# Side-chain substitutions in a minibinder against a peptidyl-prolyl isomerase

The target was a peptidyl-prolyl cis-trans isomerase from Myxococcota.

Target sequence: MSQSIAEGMVVGYRFTMIRREDGEELGGSPDGETDFYLHGAENIPPGLEAGLEGHKVGDKFQIDVDAAEGFGDRQDIEPIQVERSQFGEGDELEVGASVVAESDDGEPFLLFVVDFDDDKVVLDPNHPLAGVDLRFDVEVVSVRDATESEREHGHPHEGHHHHDH

Starting binder sequence: MRNLPDDLSPEARERSERAVAESETGRPVVIPGERGYFYLVNVNRRGRLIVLEMTPREAWFVVMADRLPR

In silico complex, binder last:
């Protein structure tokens, strides 16, 4: 039975993110894979969740999401430069990759690689897509009621890439 | 030095332990927890485990960064 997306439902969807400023495709669901989220449980950006509300399996549509309702506005925070040697010799660095650092007080915090060379790595607390206005090209693949356990935990239990390809 | 959260499934714990064993790569791993949070796990240069607790939305943001085109 096809249901409309509403609070308390686990939604399977596929999408591509597009930067609205210039039309550049920024990634999305891997080919042949479905992503899942629990609707109404703050699993995905609020603008994306709002645009999915009420849709049904098989719907294909676009959702425009301003940065404030997407990955968030960009904060005016200086990037951090660290010695490349602080990363292991076998480390594979990529621009956009996440790094967990530790403050002087021992508190973990998230950073993203924005640049590097043989000597230095530049890290930014801003998400790579912070400040970016987006368009999502979306297809709804599945909609089902969440289990009691999923509602209690606030996210779908089986985001295992759904299964083998 | 392994202070992994106690709410991990056996499979998630094994993945986390493998990520710790491969920590010389410096690549953190996203692990779903069973109490409504996700964990980003990495090992610092001193071999100590760093665990960042994330909401599901924060975990989604981390996954999306990993999917950006190279």
């Amino acid at each position: 039975m096809s249901q409309s997306i509403a609070e308390g439902m686990v939604v399977g969807y596929r999408f591509t993110m597009i930067r609205r400023e210039d039309g550049e495709e920024l990634g999305g669901s891997p080919d042949g894979e479905t992503d899942f989220y629990l609707h109404g449980a703050e699993n995905i950006p609020p603008g994306l969740e709002a645009g999915l509300e009420g849709h049904k399996v098989g719907d294909k549509f676009q959702i425009d999401v301003d940065a404030a309702e997407g990955f968030g506005d960009r904060q005016d925070i200086e990037p951090i430069q660290v010695e490349r040697s602080q990363f292991g010799e076998g480390d594979e660095l990529e621009v956009g990759a996440s790094v967990v650092a530790e403050s002087d007080d021992g508190e973990p915090f998230l950073l993203f690689v924005v640049d590097f060379d043989d000597d230095k790595v530049v890290l930014d607390p801003n998400h790579p897509l912070a400040g970016v206005d987006l368009r999502f090209d979306v297809e709804v693949v599945s909609v089902r009621d969440a289990t009691e356990s999923e509602r209690e935990h606030g996210h779908p239990h089986e985001g295992h890439h759904h299964h083998d390809h | 030095m392994r202070n992994l959260p106690d709410d991990l499934s056996p499979e998630a714990r094994e993945r986390s332990e493998r990520a710790v064993a491969e920590s010389e790569t410096g690549r953190p791993v996203v692990i779903p927890g069973e109490r409504g949070y996700f964990y980003l796990v990495n090992v610092n240069r001193r071999g100590r485990l760093i665990v960042l607790e994330m909401t599901p939305r924060e975990a989604w943001f981390v996954v999306m960064a990993d999917r950006l085109p190279r």

All structures and binding outcomes here were predicted by computation, and none was measured.

## 1. Trp60Val and Phe61Ala

In the binder's second helix, Trp60 hydrogen-bonded to target Tyr13 within a hydrophobic pocket including Phe15, Ile44, Leu48 and Phe71. Binder Phe61 lay against target Pro45, Gly70, Phe71 and His127.

For this candidate, binding probably deteriorated, so the starting design remained the incumbent. Val60 only grazed target Asn43 and Ile44, while Ala61 kept Phe71 and a backbone hydrogen bond to His127. Emptying the pocket likely hurt, although the substitutions were not tested separately.

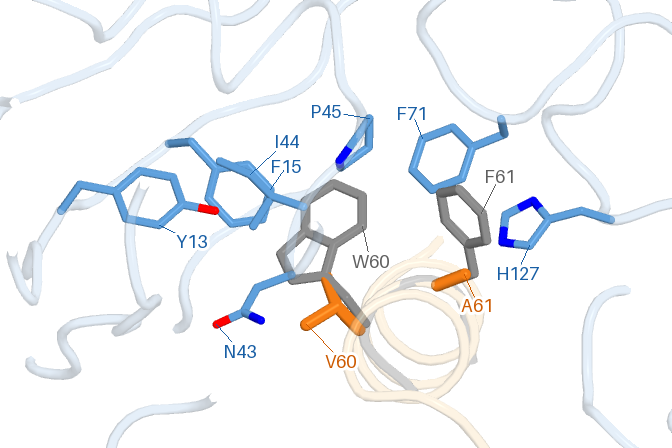
Trp60Val and Phe61Ala near target Tyr13, Phe15, Phe71 and His127, with old side chains gray, new ones orange and target residues blue. These views use one predicted model apiece and draw its polar contacts as dashes; the description keeps to bonds found in a majority of the models.

## 2. Glu24His and Thr25His

These binder loop residues brushed the target's Gly90–Glu92 loop.

Next to the incumbent, the candidate was predicted to bind about equally well, and it was not kept. Both histidines remained peripheral, apparently making too little contact to matter.

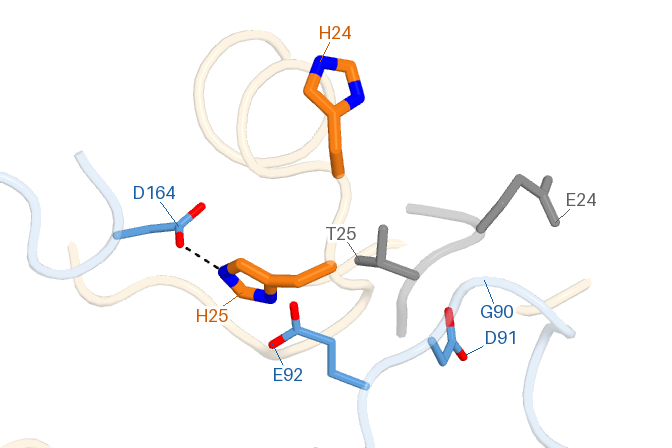
Glu24His and Thr25His with target Gly90, Asp91 and Glu92.

## 3. Gly33Ile and Phe61Met

Binder Gly33, in the first strand, made a backbone hydrogen bond to target His155. Phe61 occupied the surface around target Phe71.

The candidate looked like a better binder in the prediction and became the incumbent. Ile33 kept the backbone bond, Met61 still met target Phe71 and His127, and binder Tyr39 gained hydrogen bonds to target Ser98. Flexible methionine may have fitted more easily, but neither substitution could be credited alone.

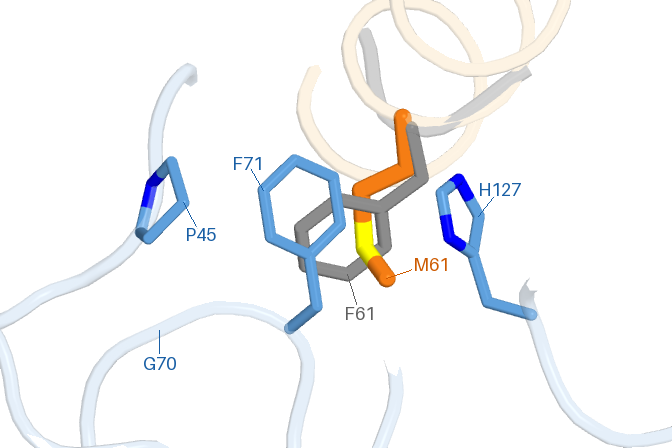
Phe61Met with target Pro45, Gly70, Phe71 and His127.

## 4. Val43Leu

Val43, in the binder's second strand, had no consistent contact with the target.

This substitution weakened predicted affinity and was dropped. Leu43 made no contact either, leaving the loss unexplained, though β-branched valine generally suits strands better.

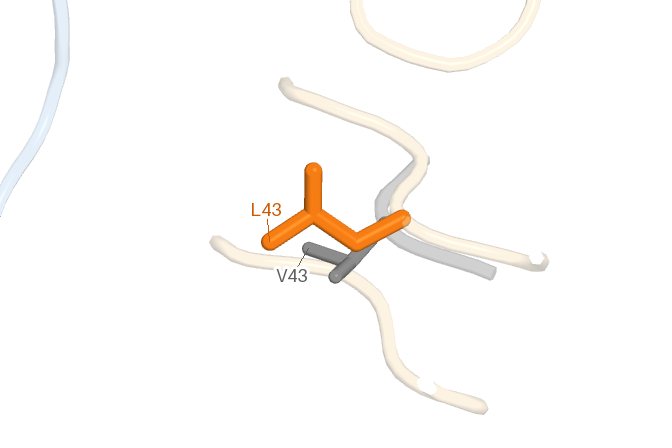
Val43Leu, with no target residue close enough to draw.

## 5. Asn42His

Neighbouring binder Asn42 also lacked a lasting target contact.

Against the target, Asn42His made for a worse predicted binder and was set aside. His42 found no steady partner. Binder Tyr39 lost its bond to the backbone of target Ser98, while binder Arg45 gained contacts with target Ser85 and Gln86, so any effect seemed indirect.

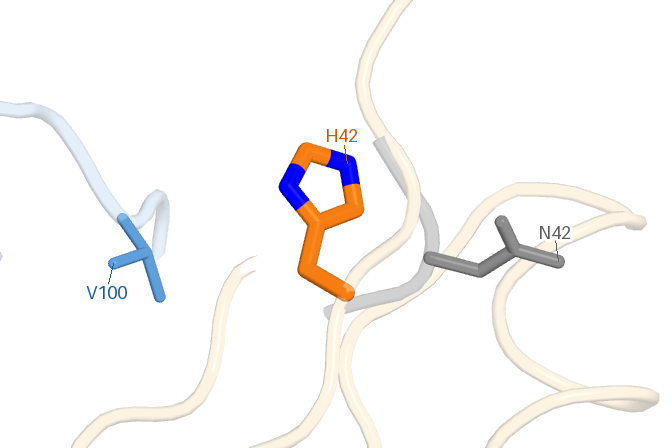
Asn42His near target Val100, with the old binder laid onto the new pose.

## 6. Val20Ala, Ile33Gly, Asn42His and Pro69Ala

Binder Val20, in the first helix, and Asn42 had no stable target partners. Ile33 bonded through its backbone to target His155, and Pro69, ending the second helix, touched target Leu26.

For this candidate, binding probably improved, and all four substitutions were carried forward. The pose shifted: His42 reached target Val100, Ala69 met Ala97, and binder Thr25 formed a backbone bond with target Glu92. Ala20 and Gly33 made no lasting contact. Since Asn42His had fared worse alone, its value likely depended on its companions or the new pose.

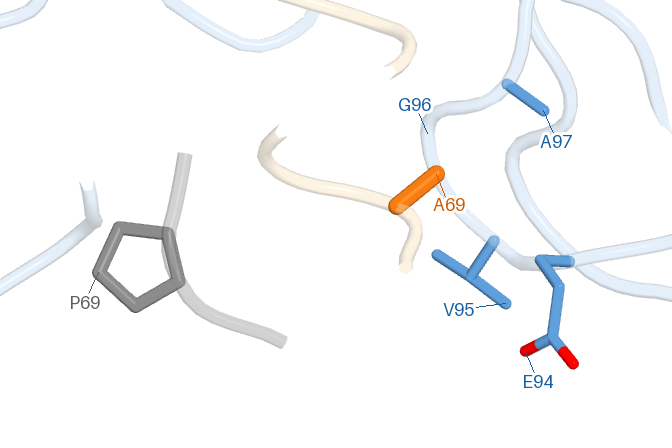
Pro69Ala with target Glu94 through Ala97, with the old binder laid onto the new pose.

## 7. Ile50Val, Pro56Arg, Arg57Glu and Ala65Met

Ile50, in the binder's third strand, touched target Val100, Glu102 and Pro108. In the second helix, Pro56 met target Asn43 and His155, Arg57 engaged Glu42 and Ile44, and Ala65 faced Phe112, His127 and Pro128.

Next to the incumbent, the candidate was predicted to bind far worse and was discarded. Val50 retained only target Pro108. Glu57 lost a bond to the target's Ile44 backbone and placed negative charge near Glu42. These changes may have outweighed the wider contacts of Arg56 and Met65.

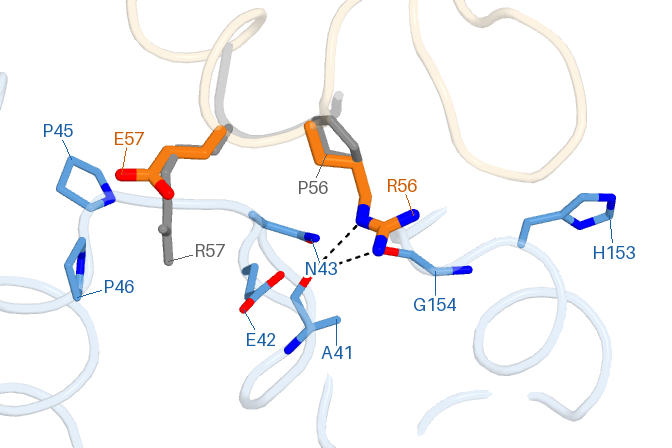
Pro56Arg and Arg57Glu near target Ala41, Glu42, Asn43 and Gly154.

## 8. Pro5Ser

Pro5 sat in the binder's N-terminal loop without a steady target partner.

The candidate looked like a better binder computationally and became the incumbent. Ser5 had no partner either, so the contacts did not explain the gain.

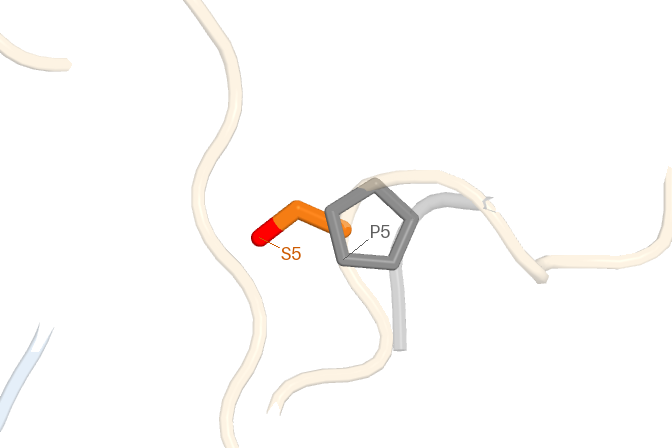
Pro5Ser, with no target residue within drawing range.

## 9. Leu52Pro and Leu68Trp

Binder Leu52, in the third strand, touched target Pro108 and Phe109. Helical Leu68 nestled among target Met17, Leu26, Gly27 and Leu129.

The pair greatly weakened predicted affinity and was rejected. Pro52 exchanged target Phe109 for Val100, while Trp68 left Met17 and Gly27 for Val95, Gly96 and Pro128. Proline lacks a backbone NH and may have disturbed the strand, or tryptophan may have been too bulky.

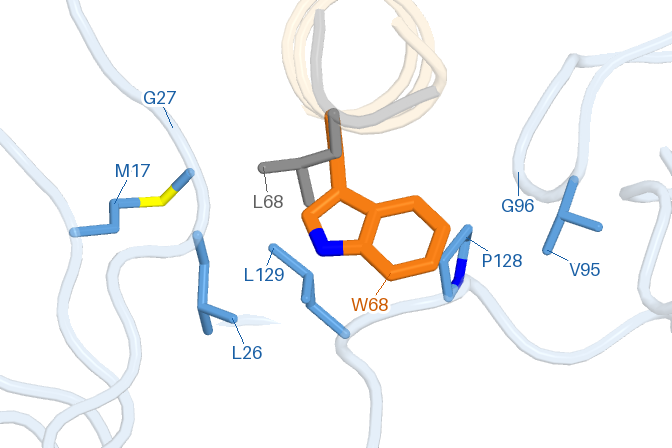
Leu68Trp among target Met17, Leu26, Val95, Pro128 and Leu129.

## 10. Leu52Phe

This substitution changed only the binder leucine resting against target Pro108 and Phe109.

Against the target, it made for an essentially unchanged predicted binder, and the incumbent stood. Phe52 kept both partners and added Val100, but binder Leu40 lost Val100, suggesting that the larger ring merely redistributed contact.

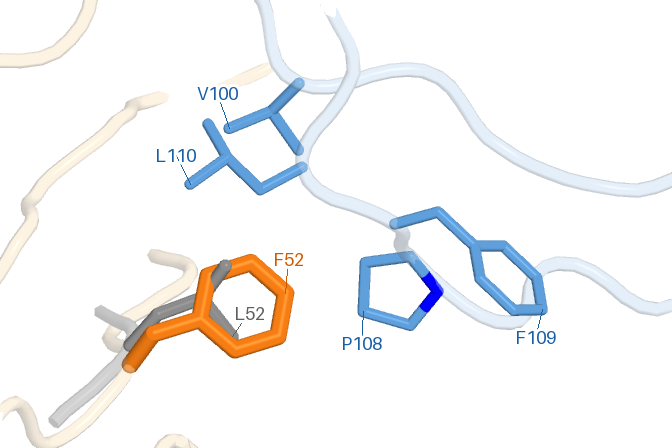
Leu52Phe with target Val100, Pro108, Phe109 and Leu110.

## 11. Arg57Gln and Met61Lys

Binder Arg57 hydrogen-bonded to the backbones of target Glu42 and Ile44. Met61 touched target Phe71 and His127.

For this candidate, binding probably persisted unchanged, and neither substitution was kept. Gln57 preserved the Ile44 bond, and Lys61 retained Phe71 and the backbone bond to His127. Lysine's aliphatic stem plausibly stood in for methionine.

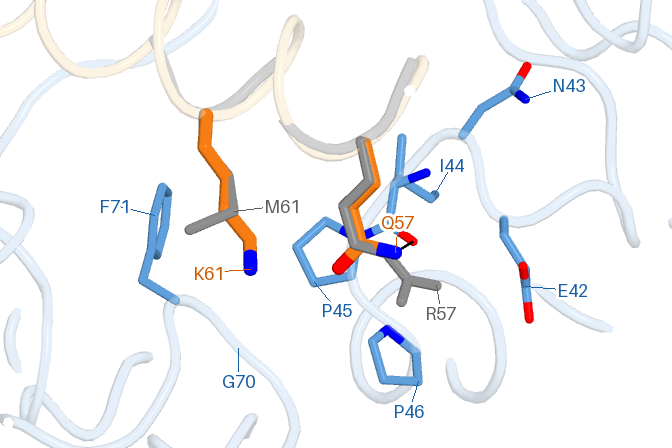
Arg57Gln and Met61Lys near target Glu42, Ile44, Pro45 and Phe71.

## 12. Leu40Ile, Leu52Gln, Arg57His and Ala65Lys

On the binder's sheet, Leu40 touched target Val100 and Leu110, and Leu52 touched Pro108 and Phe109. On its helix, Arg57 engaged target Glu42 and Ile44, and Ala65 faced Phe112, His127 and Pro128.

Next to the incumbent, the candidate was predicted to bind far worse and was discarded. It could not be placed reliably on the target, so its contacts were unknown. Long polar side chains at two largely nonpolar sites, 52 and 65, were one possible cause.

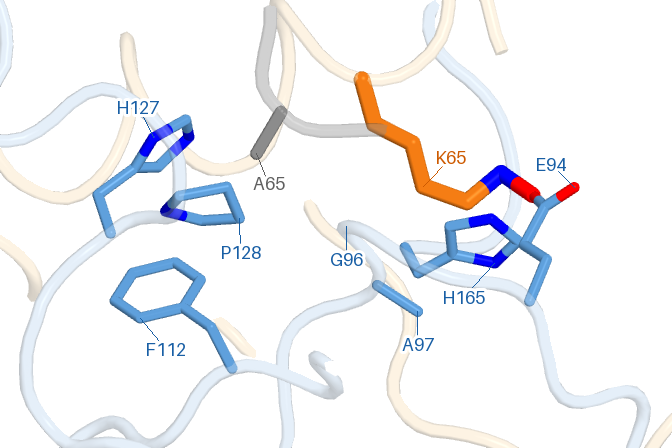
Ala65Lys near target Gly96, Phe112, His127 and Pro128.

## 13. Thr25Met, Pro56Asn, Met64Lys and Ala69Leu

Binder Thr25 bonded to target Glu92, and Pro56 met Asn43 and His155. In the second helix, Met64 lay against target Phe15, Met17 and Phe71, and Ala69 against Gly96 and Ala97.

The candidate looked like a much worse binder in the prediction and was dropped. Lys64 formed a salt bridge with target Asp35 but lost Met17 and Phe71. Met25 lost the Glu92 backbone bond, Asn56 lost His155, and Leu69 lost Ala97. Charge in a hydrophobic site was a plausible, though not isolated, cause.

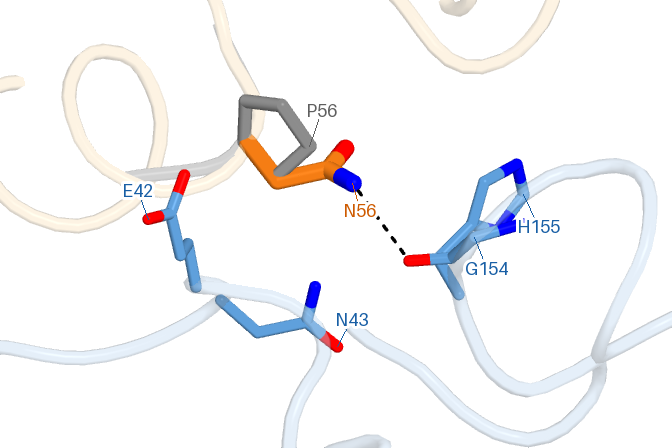
Pro56Asn with target Glu42, Asn43, Gly154 and His155.

## 14. Tyr37Thr and Met61Lys

Tyr37, in the binder's second strand, only skimmed target His155, while Met61 touched Phe71 and His127.

The pair left predicted affinity about as it was and was not adopted. Thr37 stayed marginal and Lys61 again held target Phe71, suggesting that both positions were tolerant.

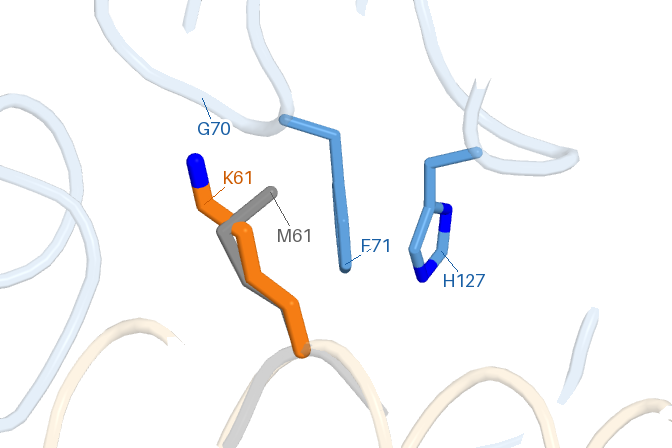
Met61Lys with target Gly70, Phe71 and His127.

## 15. Pro56Thr and Ala65Asn

Binder Pro56 met target Asn43 and His155, and Ala65 faced Phe112, His127 and Pro128.

Against the target, the pair made for an unchanged predicted binder, so the incumbent remained. Both residues kept those partners, and Asn65 added hydrogen bonds to target Gly96 and Ser98. Backbone bonds lost by binder Arg57 and Asp66 may have cancelled any benefit.

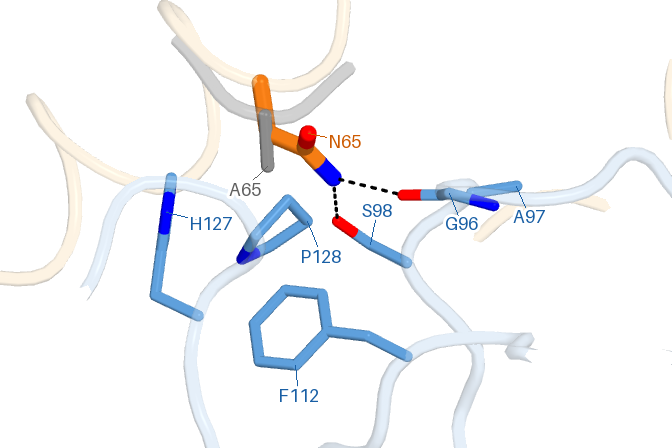
Ala65Asn with target Gly96, Ser98, Phe112, His127 and Pro128.

## 16. Met61Tyr

Binder Met61 rested against target Phe71 and His127.

For Met61Tyr, binding probably stayed about the same, and methionine was retained. Tyr61 reached target Pro45 and hydrogen-bonded to the Gly70 backbone. Binder Asp66 lost a bond to target Ser98 and Leu68 lost Met17, perhaps offsetting those gains.

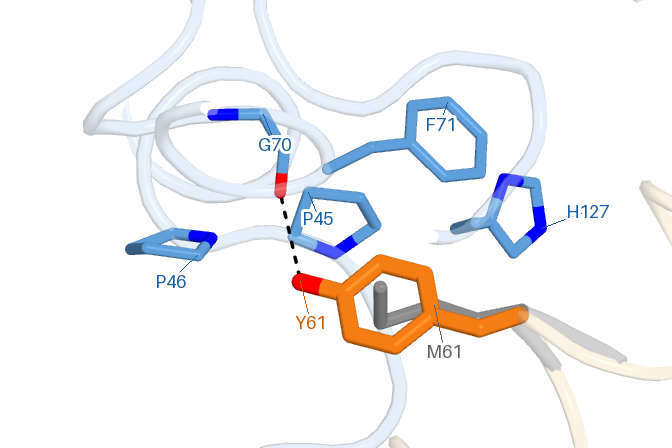
Met61Tyr with target Pro45, Gly70, Phe71 and His127.

## The resulting design

Candidate 8 was the best overall, predicted to bind far better than the start, with a confidently modelled interface. It carried Pro5Ser, Val20Ala, Asn42His, Phe61Met and Pro69Ala.

Final binder sequence: MRNLSDDLSPEARERSERAAAESETGRPVVIPGERGYFYLVHVNRRGRLIVLEMTPREAWMVVMADRLAR

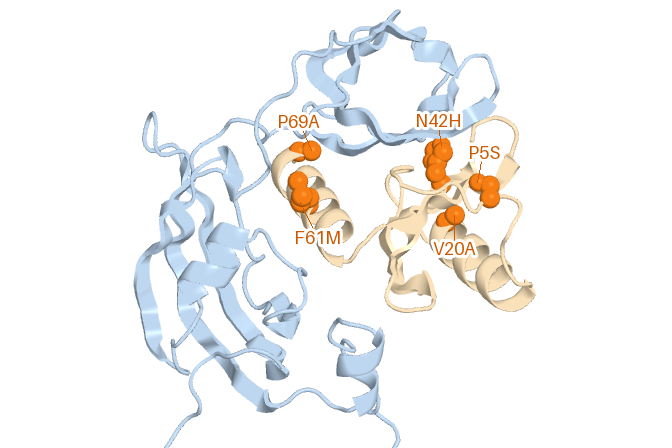
The final complex, with the target pale blue, the binder pale orange and side chains differing from the start as orange spheres.

## What the target wants

The predictions favored a hydrophobic face on the binder's second helix: Trp60 filling the pocket by target Tyr13, Met64 against Phe15, Met17 and Phe71, and Leu68 beside Leu26 and Leu129. Polar contacts flanked it, from binder Arg57 to the target's Glu42 and Ile44 backbones, Asp66 to Ser98, and Arg67 to Asp35. On the sheet, nonpolar binder Leu40, Ile50 and Leu52 covered the target's Val100 and Pro108–Leu110 patch.

Binder position 61 accepted methionine, tyrosine or lysine, and 52 accepted leucine or phenylalanine. Compact residues suited 56 and 65, and glutamine was tolerated at 57. Added contacts often brought no predicted gain.

The predictions argued against Val43Leu and against Asn42His alone. They also disfavored combinations that shrank Trp60 or Ile50, enlarged Leu68, put proline or glutamine at 52, placed an acid at 57, or introduced lysine at 64 or 65, although none of those changes was tested by itself.